User: The target is the CobQ/CobB/MinD/ParA nucleotide binding domain-containing protein from Bacillota.

Target sequence: MEKAARTLVVGHFGSGKTEVAVFFALSLCAEQKRPMLLDLDFITPYYRSRDVADQLAAAGVEVVRPAGDLWRSDLPVVAARAVQAMTAYDGPVVADIGGGEGARVLGSMRLGPGTYEALMVVNPYRPDTGSPEQVARYARWLEEIGRIRLTGLVNNANLGPLTRPEHVLEGLKQVEEAARLLDLPVCCTAVRADLVDALPGLKLLPLRLCMRPPWEAEPFALA

Starting minibinder: MSERREELEEEVKEIFARIFSRLLEEYDRLASEEDPDEEELRRIAKKIWKTLKRMERILDEYF

This is the structural model for those sequences.
């Protein structure tokens, strides 16, 4: 963090990548930095809620997102802000990358090796990422489209409110196998904050945010 | 030589970042008006899109 960091957060639909991206941005605020959070997820309308964007801004996170009434003209504006931020923003940047459109914007920037961290968030209980081979295939597709190299995986094994510590540990084994296929580390495990004490010995990202799927949107609590 | 080539590539990116900054400033100014002119916002967004494509083309062709 001594240099202005550039962190790319990627993942399949429903992986929890947005929650992890928000956690990283809020952690940077807790370190007295001024992170910018780039919303390059043109499918999931999480940041388009003014209430969510306002809450993040109050915490010190500058959010760059499409307008609430999505129209094709907004994509170029967000892409231009992404190029400006990755090139010239004087603080840390966390990019929440979703779908092919987000990855293609990333690819047009031609990011150099060693200028970013790229973390793929995996929930092995989601059907499209339910096997190590599916995870590896999706990861390679993202690398190709985005012209990037992933630098690690984040284990986000969960069943939402039904999650038990056993699910996190079994899911970790699946994410570790995917990591082996990709020759990548598993950097950490995201977990609902109330489960932290039951998971000793892991590097944990305690998620206190009640982030609902877009179809169940509610404001989340910021710490 | 490859170090010089890398320097040139970064200069191109910095040039475009400055162009985007000017376009974004104008976009933001118009968007912040009480009754924004949608036709003008669309015109600027199209200019930004064309500029993004130009940057991509230059980087692909020369670097």
């Amino acid at each position: 963090m001594e240099k202005a960091a550039r962190t790319l957060v990627v993942g399949h639909f429903g992986s929890g990548k947005t929650e992890v991206a928000v956690f990283f941005a809020l952690s940077l605020c807790a370190e007295q930095k001024r992170p910018m959070l780039l919303d390059l997820d043109f499918i999931t309308p999480y940041y388009r809620s003014r209430d969510v964007a306002d809450q993040l801004a109050a915490a010190g996170v500058e959010v760059v997102r499409p307008a609430g009434d999505l129209w094709r003209s907004d994509l170029p504006v967000v892409a231009a802000r992404a190029v400006q931020a990755m090139t010239a923003y004087d603080g840390p940047v966390v990019a929440d990358i979703g779908g092919g459109e987000g990855a293609r914007v990333l690819g047009s920037m031609r990011l150099g090796p060693g200028t970013y961290e790229a973390l793929m968030v995996v929930n092995p209980y989601r059907p499209d990422t339910g096997s190590p081979e599916q995870v590896a295939r999706y990861a390679r597709w993202l690398e190709e489209i985005g012209r990037i190299r992933l630098t690690g995986l984040v284990n986000n094994a969960n069943l939402g409110p039904l999650t038990r510590p056993e699910h996190v540990l079994e899911g970790l084994k699946q994410v570790e196998e995917a990591a082996r296929l990709l020759d990548l580390p598993v950097c950490c495990t995201a977990v609902r904050a109330d489960l932290v004490d039951a998971l000793p010995g892991l590097k944990l990202l305690p998620l206190r945010l009640c982030m609902r799927p877009p179809w169940e949107a509610e404001p989340f609590a910021l710490a | 030589m490859s170090e010089r080539r890398e320097e040139l590539e970064e200069e191109v990116k910095e040039i475009f970042a400055r162009i985007f900054s000017r376009l974004l400033e104008e976009y933001d100014r118009l968007a912040s008006e009480e009754d924004p002119d949608e036709e003008e916002l669309r015109r600027i967004a199209k200019k930004i899109w064309k500029t993004l494509k130009r940057m991509e083309r230059i980087l692909d062709e020369y670097f």

All structures and binding effects here come from computation, not measurement.

Is there any binding benefit from mutating the binder with S21T and Y27I?

Reply: None, the pair is a predicted liability. Both mutations put β-branched side chains in the first helix. Neither the starting design nor this variant has a reliable placement on the target, so contacts cannot explain the drop. The starting design remains the parent, the design that each variant is built on and compared with.

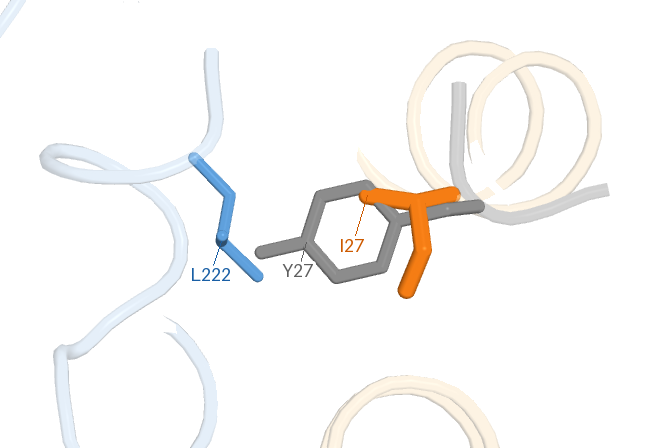
Y27I near target L222, with the old binder laid onto the new pose, the old side chain in gray, the new one in orange and the target in blue. These views use one predicted model apiece and draw its polar contacts as dashes; the text follows the consensus of the predictions, so the two can differ.

User: If we swap in Y27L and A45V, does the binder hold onto the target any differently?

Reply: Yes, its predicted hold weakens. Position 27 gives up its aromatic ring and hydroxyl, while position 45, in the second helix, gets bulkier. The binding mode is still uncertain, leaving no contacts to interpret.

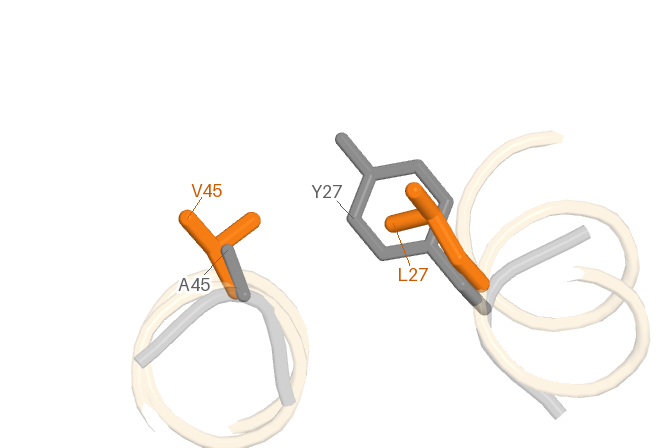
Y27L and A45V, with the old binder laid onto the new pose and no target residue close enough to draw.

User: Is the K13A, I48F variant an improvement over the parent?

Reply: No, it is a predicted step backward. Removing a charge from the first helix and adding a ring to the second yields no dependable pose, so the cause is unclear.

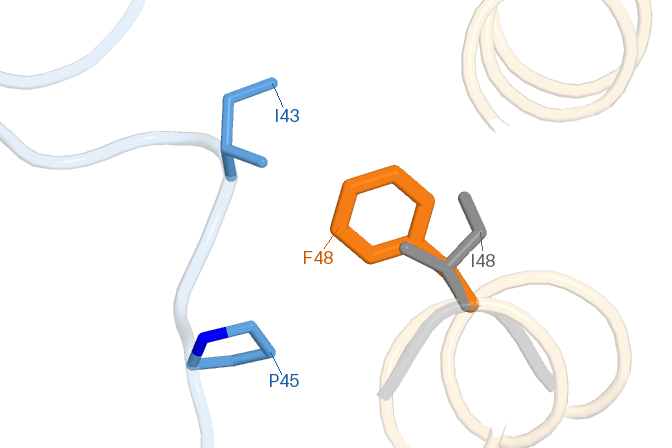
I48F near target I43 and P45, with the old binder laid onto the new pose.

User: Would E9K with S21G be a step backward for this binder?

Reply: No, it is a predicted step forward, and the binder now has a credible pose. K9 packs against target R110 and hydrogen-bonds to its backbone, while G21 just grazes target Q84. Lysine can donate a hydrogen bond to a backbone carbonyl, which glutamate cannot, and glycine may let the helix lie closer to the target. Either could be responsible. This variant becomes the parent.

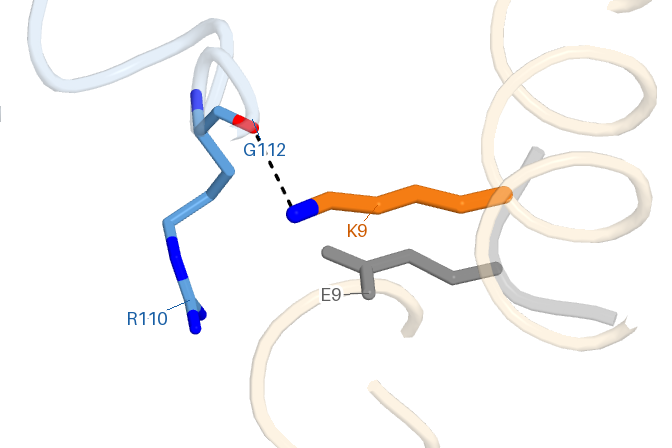
E9K with target R110 and G112.

User: Explain whether the K13F, G21Y variant gains or loses affinity compared with the parent.

Reply: It loses a great deal of predicted affinity. In the parent, K13 hydrogen-bonds to the backbone of target M109, which phenylalanine's side chain cannot do, and G21 sits beside target Q84. The variant has no reliable pose. A tyrosine in place of glycine plausibly crowds the target helix, though K13F may share the blame.

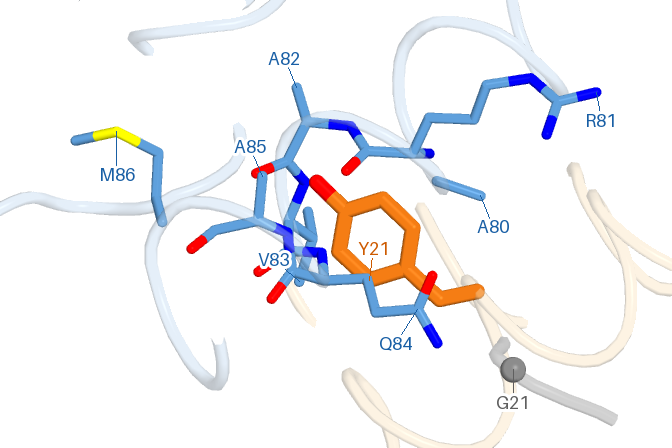
G21Y laid onto the parent's pose, with target residues A80 through M86.

User: Any binding benefit from L24E and Y27T?

Reply: None, they are a severe liability in the prediction. The parent's L24 packs against target A80 and R81, and its Y27 rests on target V77 and hydrogen-bonds to D74. With the mutations, the pose becomes uncertain. Glutamate probably suits that largely nonpolar contact poorly, even with an arginine nearby, and threonine lacks tyrosine's reach.

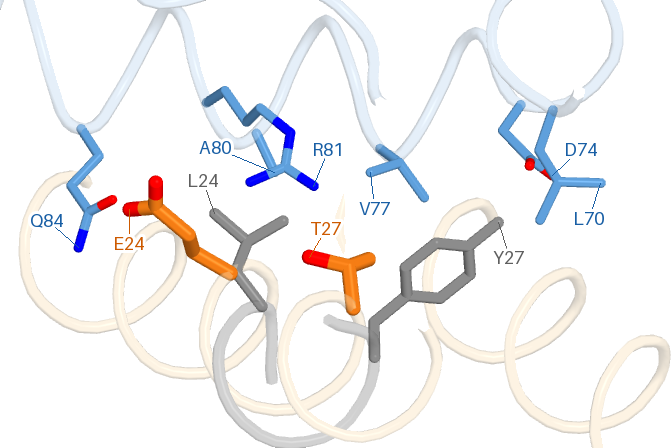
L24E and Y27T laid onto the parent's pose, with target L70, D74, V77, A80, R81 and Q84.

User: With F20L and W49R swapped in, does the binder hold on any differently?

Reply: Yes, it is expected to hold less well, although the pose survives. L20 meets target A80 and V83 as F20 does, and R49 lies against target P76 as W49 does. Elsewhere, binder K9 stops packing on target R110, and binder E10 loses a salt bridge to target K3. The aromatic rings may cover these nonpolar residues better, but the two mutations cannot be judged separately.

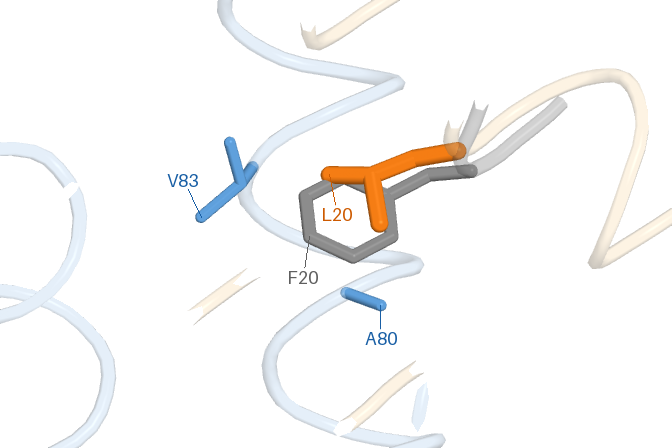
F20L with target A80 and V83.

User: Is the G21S, A45L variant an improvement over the parent?

Reply: No, it is computed to bind worse. In the parent, G21 brushes target Q84, and A45 lightly touches target D74, P76 and V77. Enlarging both leaves no trustworthy pose, which suggests that at least one of these spots has little spare room.

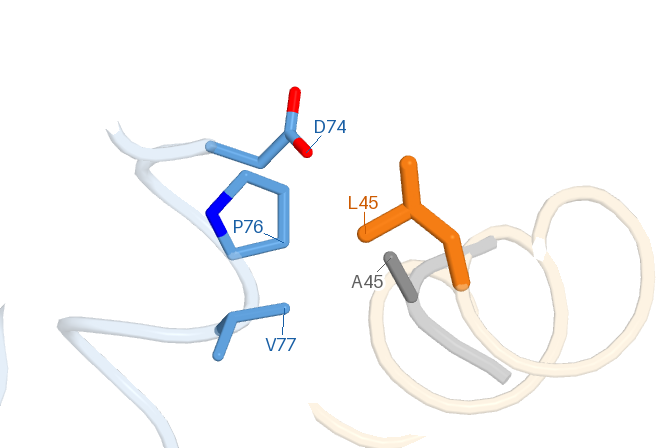
A45L with target D74, P76 and V77.

User: Would E14D with Y27I be a step backward?

Reply: Yes, predicted binding worsens sharply. The parent's E14 packs on target T87, and its Y27 engages target D74 and V77, but the variant has no convincing placement. Aspartate is shorter than glutamate and less suited to a helix, while isoleucine cannot supply the hydrogen bond. Every replacement of Y27 so far fares worse, though always alongside another mutation.

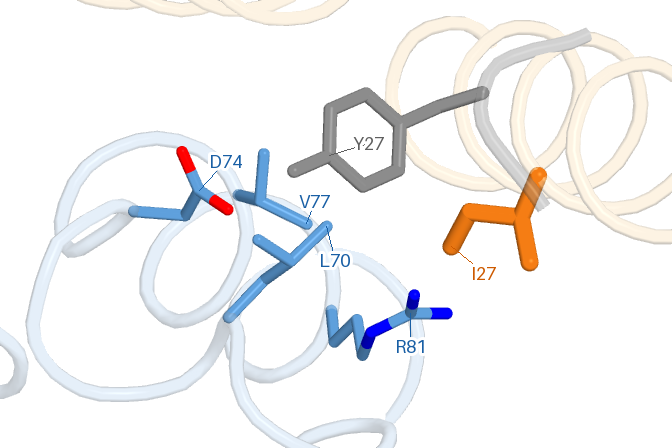
Y27I laid onto the parent's pose, with target L70, D74, V77 and R81.

User: Does the D28M, L52Y variant gain or lose affinity?

Reply: It loses predicted affinity by a wide margin. In the parent, D28 forms a salt bridge with target R81, and L52 nestles against target P76 and A79. The variant's pose is unreliable. Methionine cannot pair with arginine's charge, and tyrosine may be too large for leucine's place, so either could account for the loss.

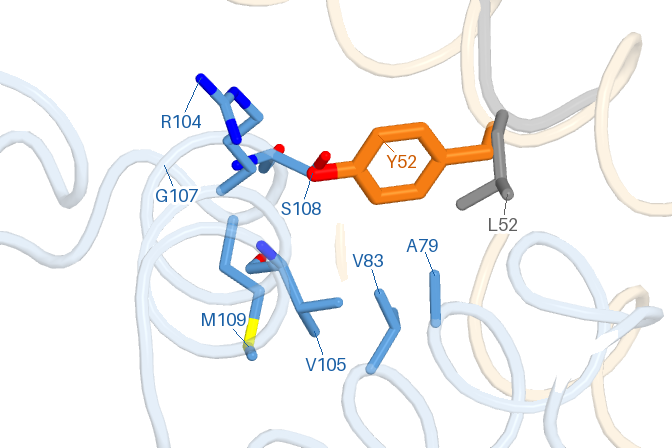
L52Y laid onto the parent's pose, with target A79, V83, R104, V105, G107, S108 and M109.

User: Is there a binding benefit from A45M and E56F?

Reply: None, the predicted cost is large. The parent's A45 skims target D74, P76 and V77, while its E56 packs against target S108 and hydrogen-bonds to it. No dependable pose remains after the mutations. Phenylalanine gives up that polar contact, and methionine may crowd position 45, where valine and leucine also appear in poorer variants.

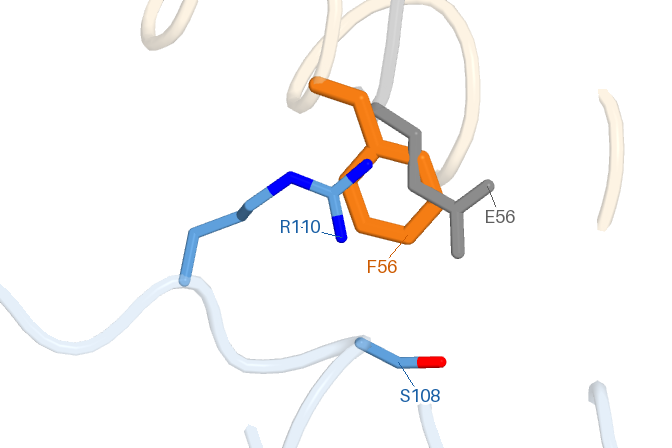
E56F with target S108 and R110.

User: If we swap in E14R and A31S, does the hold change?

Reply: Not really, it is predicted to be about the same. R14 packs on target T87 just as E14 does, despite the reversed charge, hinting that the side chain's carbon stretch matters more than its tip. S31 drops A31's faint contact with target L70, and binder Y27 loses its hydrogen bond to target D74, so that bond looks dispensable. The parent stays as it is.

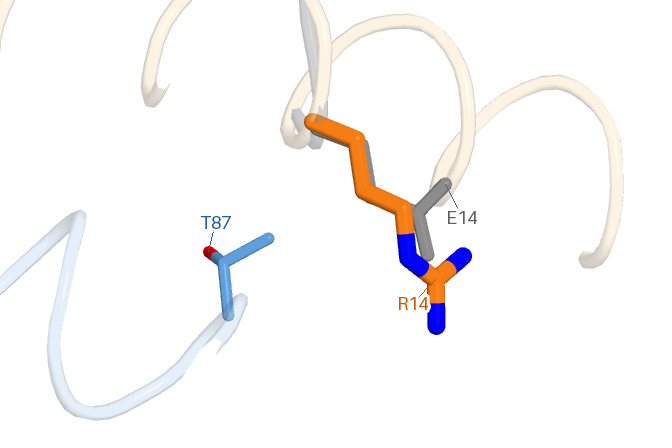
E14R with target T87.

User: Is the E14M, I15G variant an improvement over the parent?

Reply: Yes, a predicted improvement. Where E14 packs on target T87, M14 reaches A88 as well. A long, uncharged side chain plausibly suits the methyl groups of those residues. Position 15 has no stable target contact before or after, so the contacts point to M14, although an indirect effect of the glycine cannot be excluded. Both mutations carry forward.

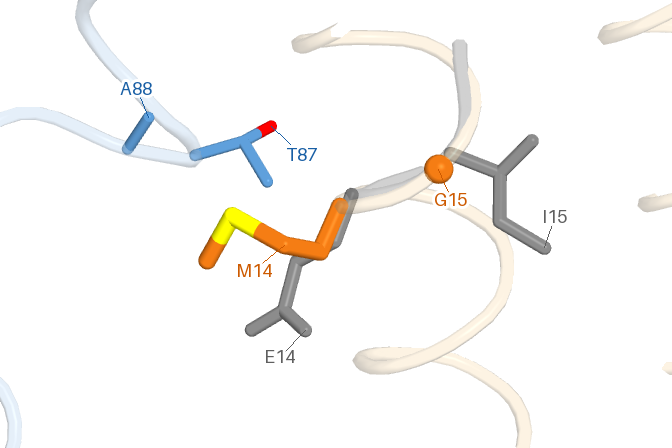
E14M and I15G with target T87 and A88.

User: Would K13M with A45S be a step backward?

Reply: No, the prediction makes it a step forward. M13 gives up K13's hydrogen bond to the backbone of target M109 and only brushes V83 and T87. S45 stays small, keeping A45's light touch on target P76 and V77 but not D74. Meanwhile, binder L59 begins to pack on target M109. The gain may come from a small adjustment in how the helices sit, since the mutated residues' own contacts do not explain it. This is the new parent.

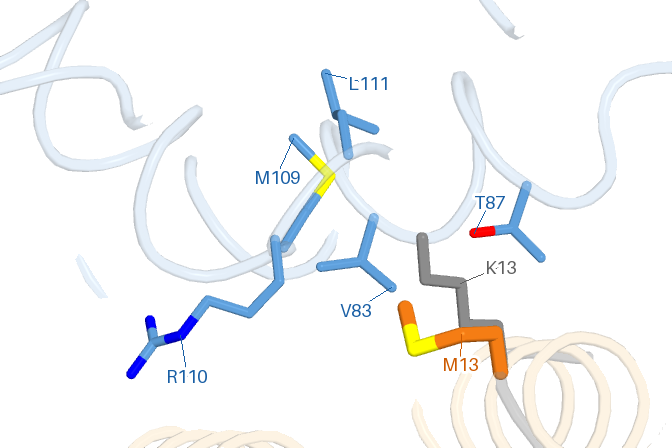
K13M with target V83, T87, M109, R110 and L111.

User: Explain whether the I48M, Y62N variant gains or loses affinity.

Reply: It gains predicted affinity. I48 packs on target P76 alone, whereas M48 extends to V77 and A80, probably because its flexible, unbranched chain can follow that nonpolar surface. Position 62 makes no lasting target contact as either residue.

Other contacts shift too. Binder M55 now packs on target S108 and M109, and binder E56 gains a hydrogen bond to S108, while binder L24 leaves target V77 and binder L52 leaves target P76. I48M is the likelier cause, though it is not tested alone. Both mutations are kept.

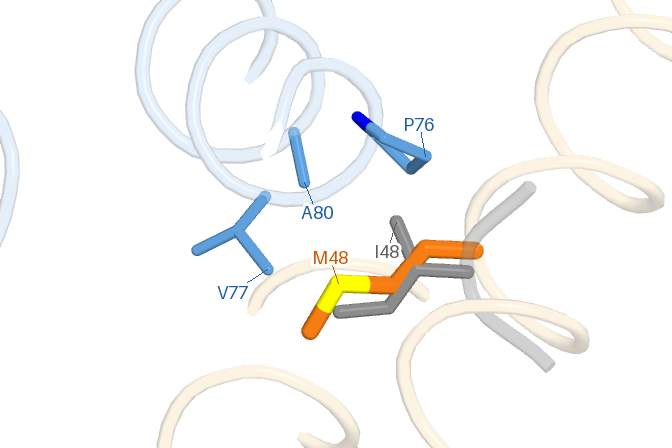
I48M with target P76, V77 and A80.

User: Which design is best overall, and what does this target want from a binder?

Reply: The best carries E9K, K13M, E14M, I15G, S21G, A45S, I48M and Y62N. It has a confidently modelled interface and is predicted to bind far better than the starting design.

Final sequence: MSERREELKEEVMMGFARIFGRLLEEYDRLASEEDPDEEELRRISKKMWKTLKRMERILDENF

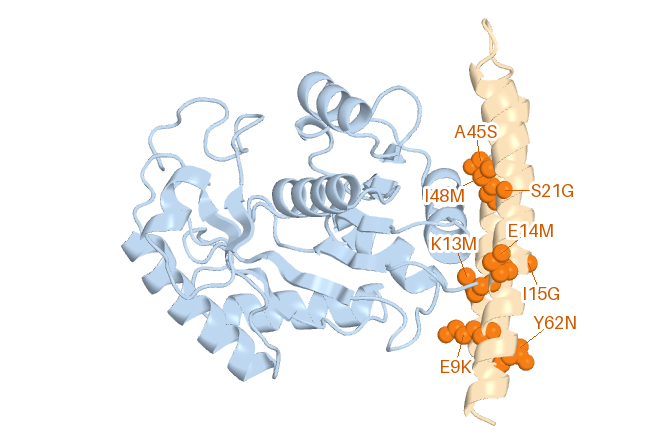
The final complex, with the target in pale blue, the binder in pale orange and side chains that differ from the start as orange spheres.

The predictions favor nonpolar side chains along the target's helical surface from P76 to A88. On the binder's first helix, M14 and A17 meet T87, F20 covers A80 and V83, L24 lies on A80 and R81, and Y27 rests on V77. On the second, M48 and W49 cover P76, while L52, M55 and L59 extend the packing across target A79, V83, S108 and M109.

Around that core, they favor acidic residues facing the target's arginines: binder D28 pairs with R81, E56 with R110, and D60 with R110 and R147. Binder K9 adds a hydrogen bond to the backbone of R110.

Because the mutations come in pairs, single-position preferences remain inferences. The predictions favor long, flexible, uncharged side chains at binder positions 14 and 48, and small ones at 21 and 45. They argue against adding bulk at 21, 45 or 52, putting a charge at 24, removing the aromatic rings at 20, 27 and 49, or trading the acids at 28 and 56 for nonpolar residues.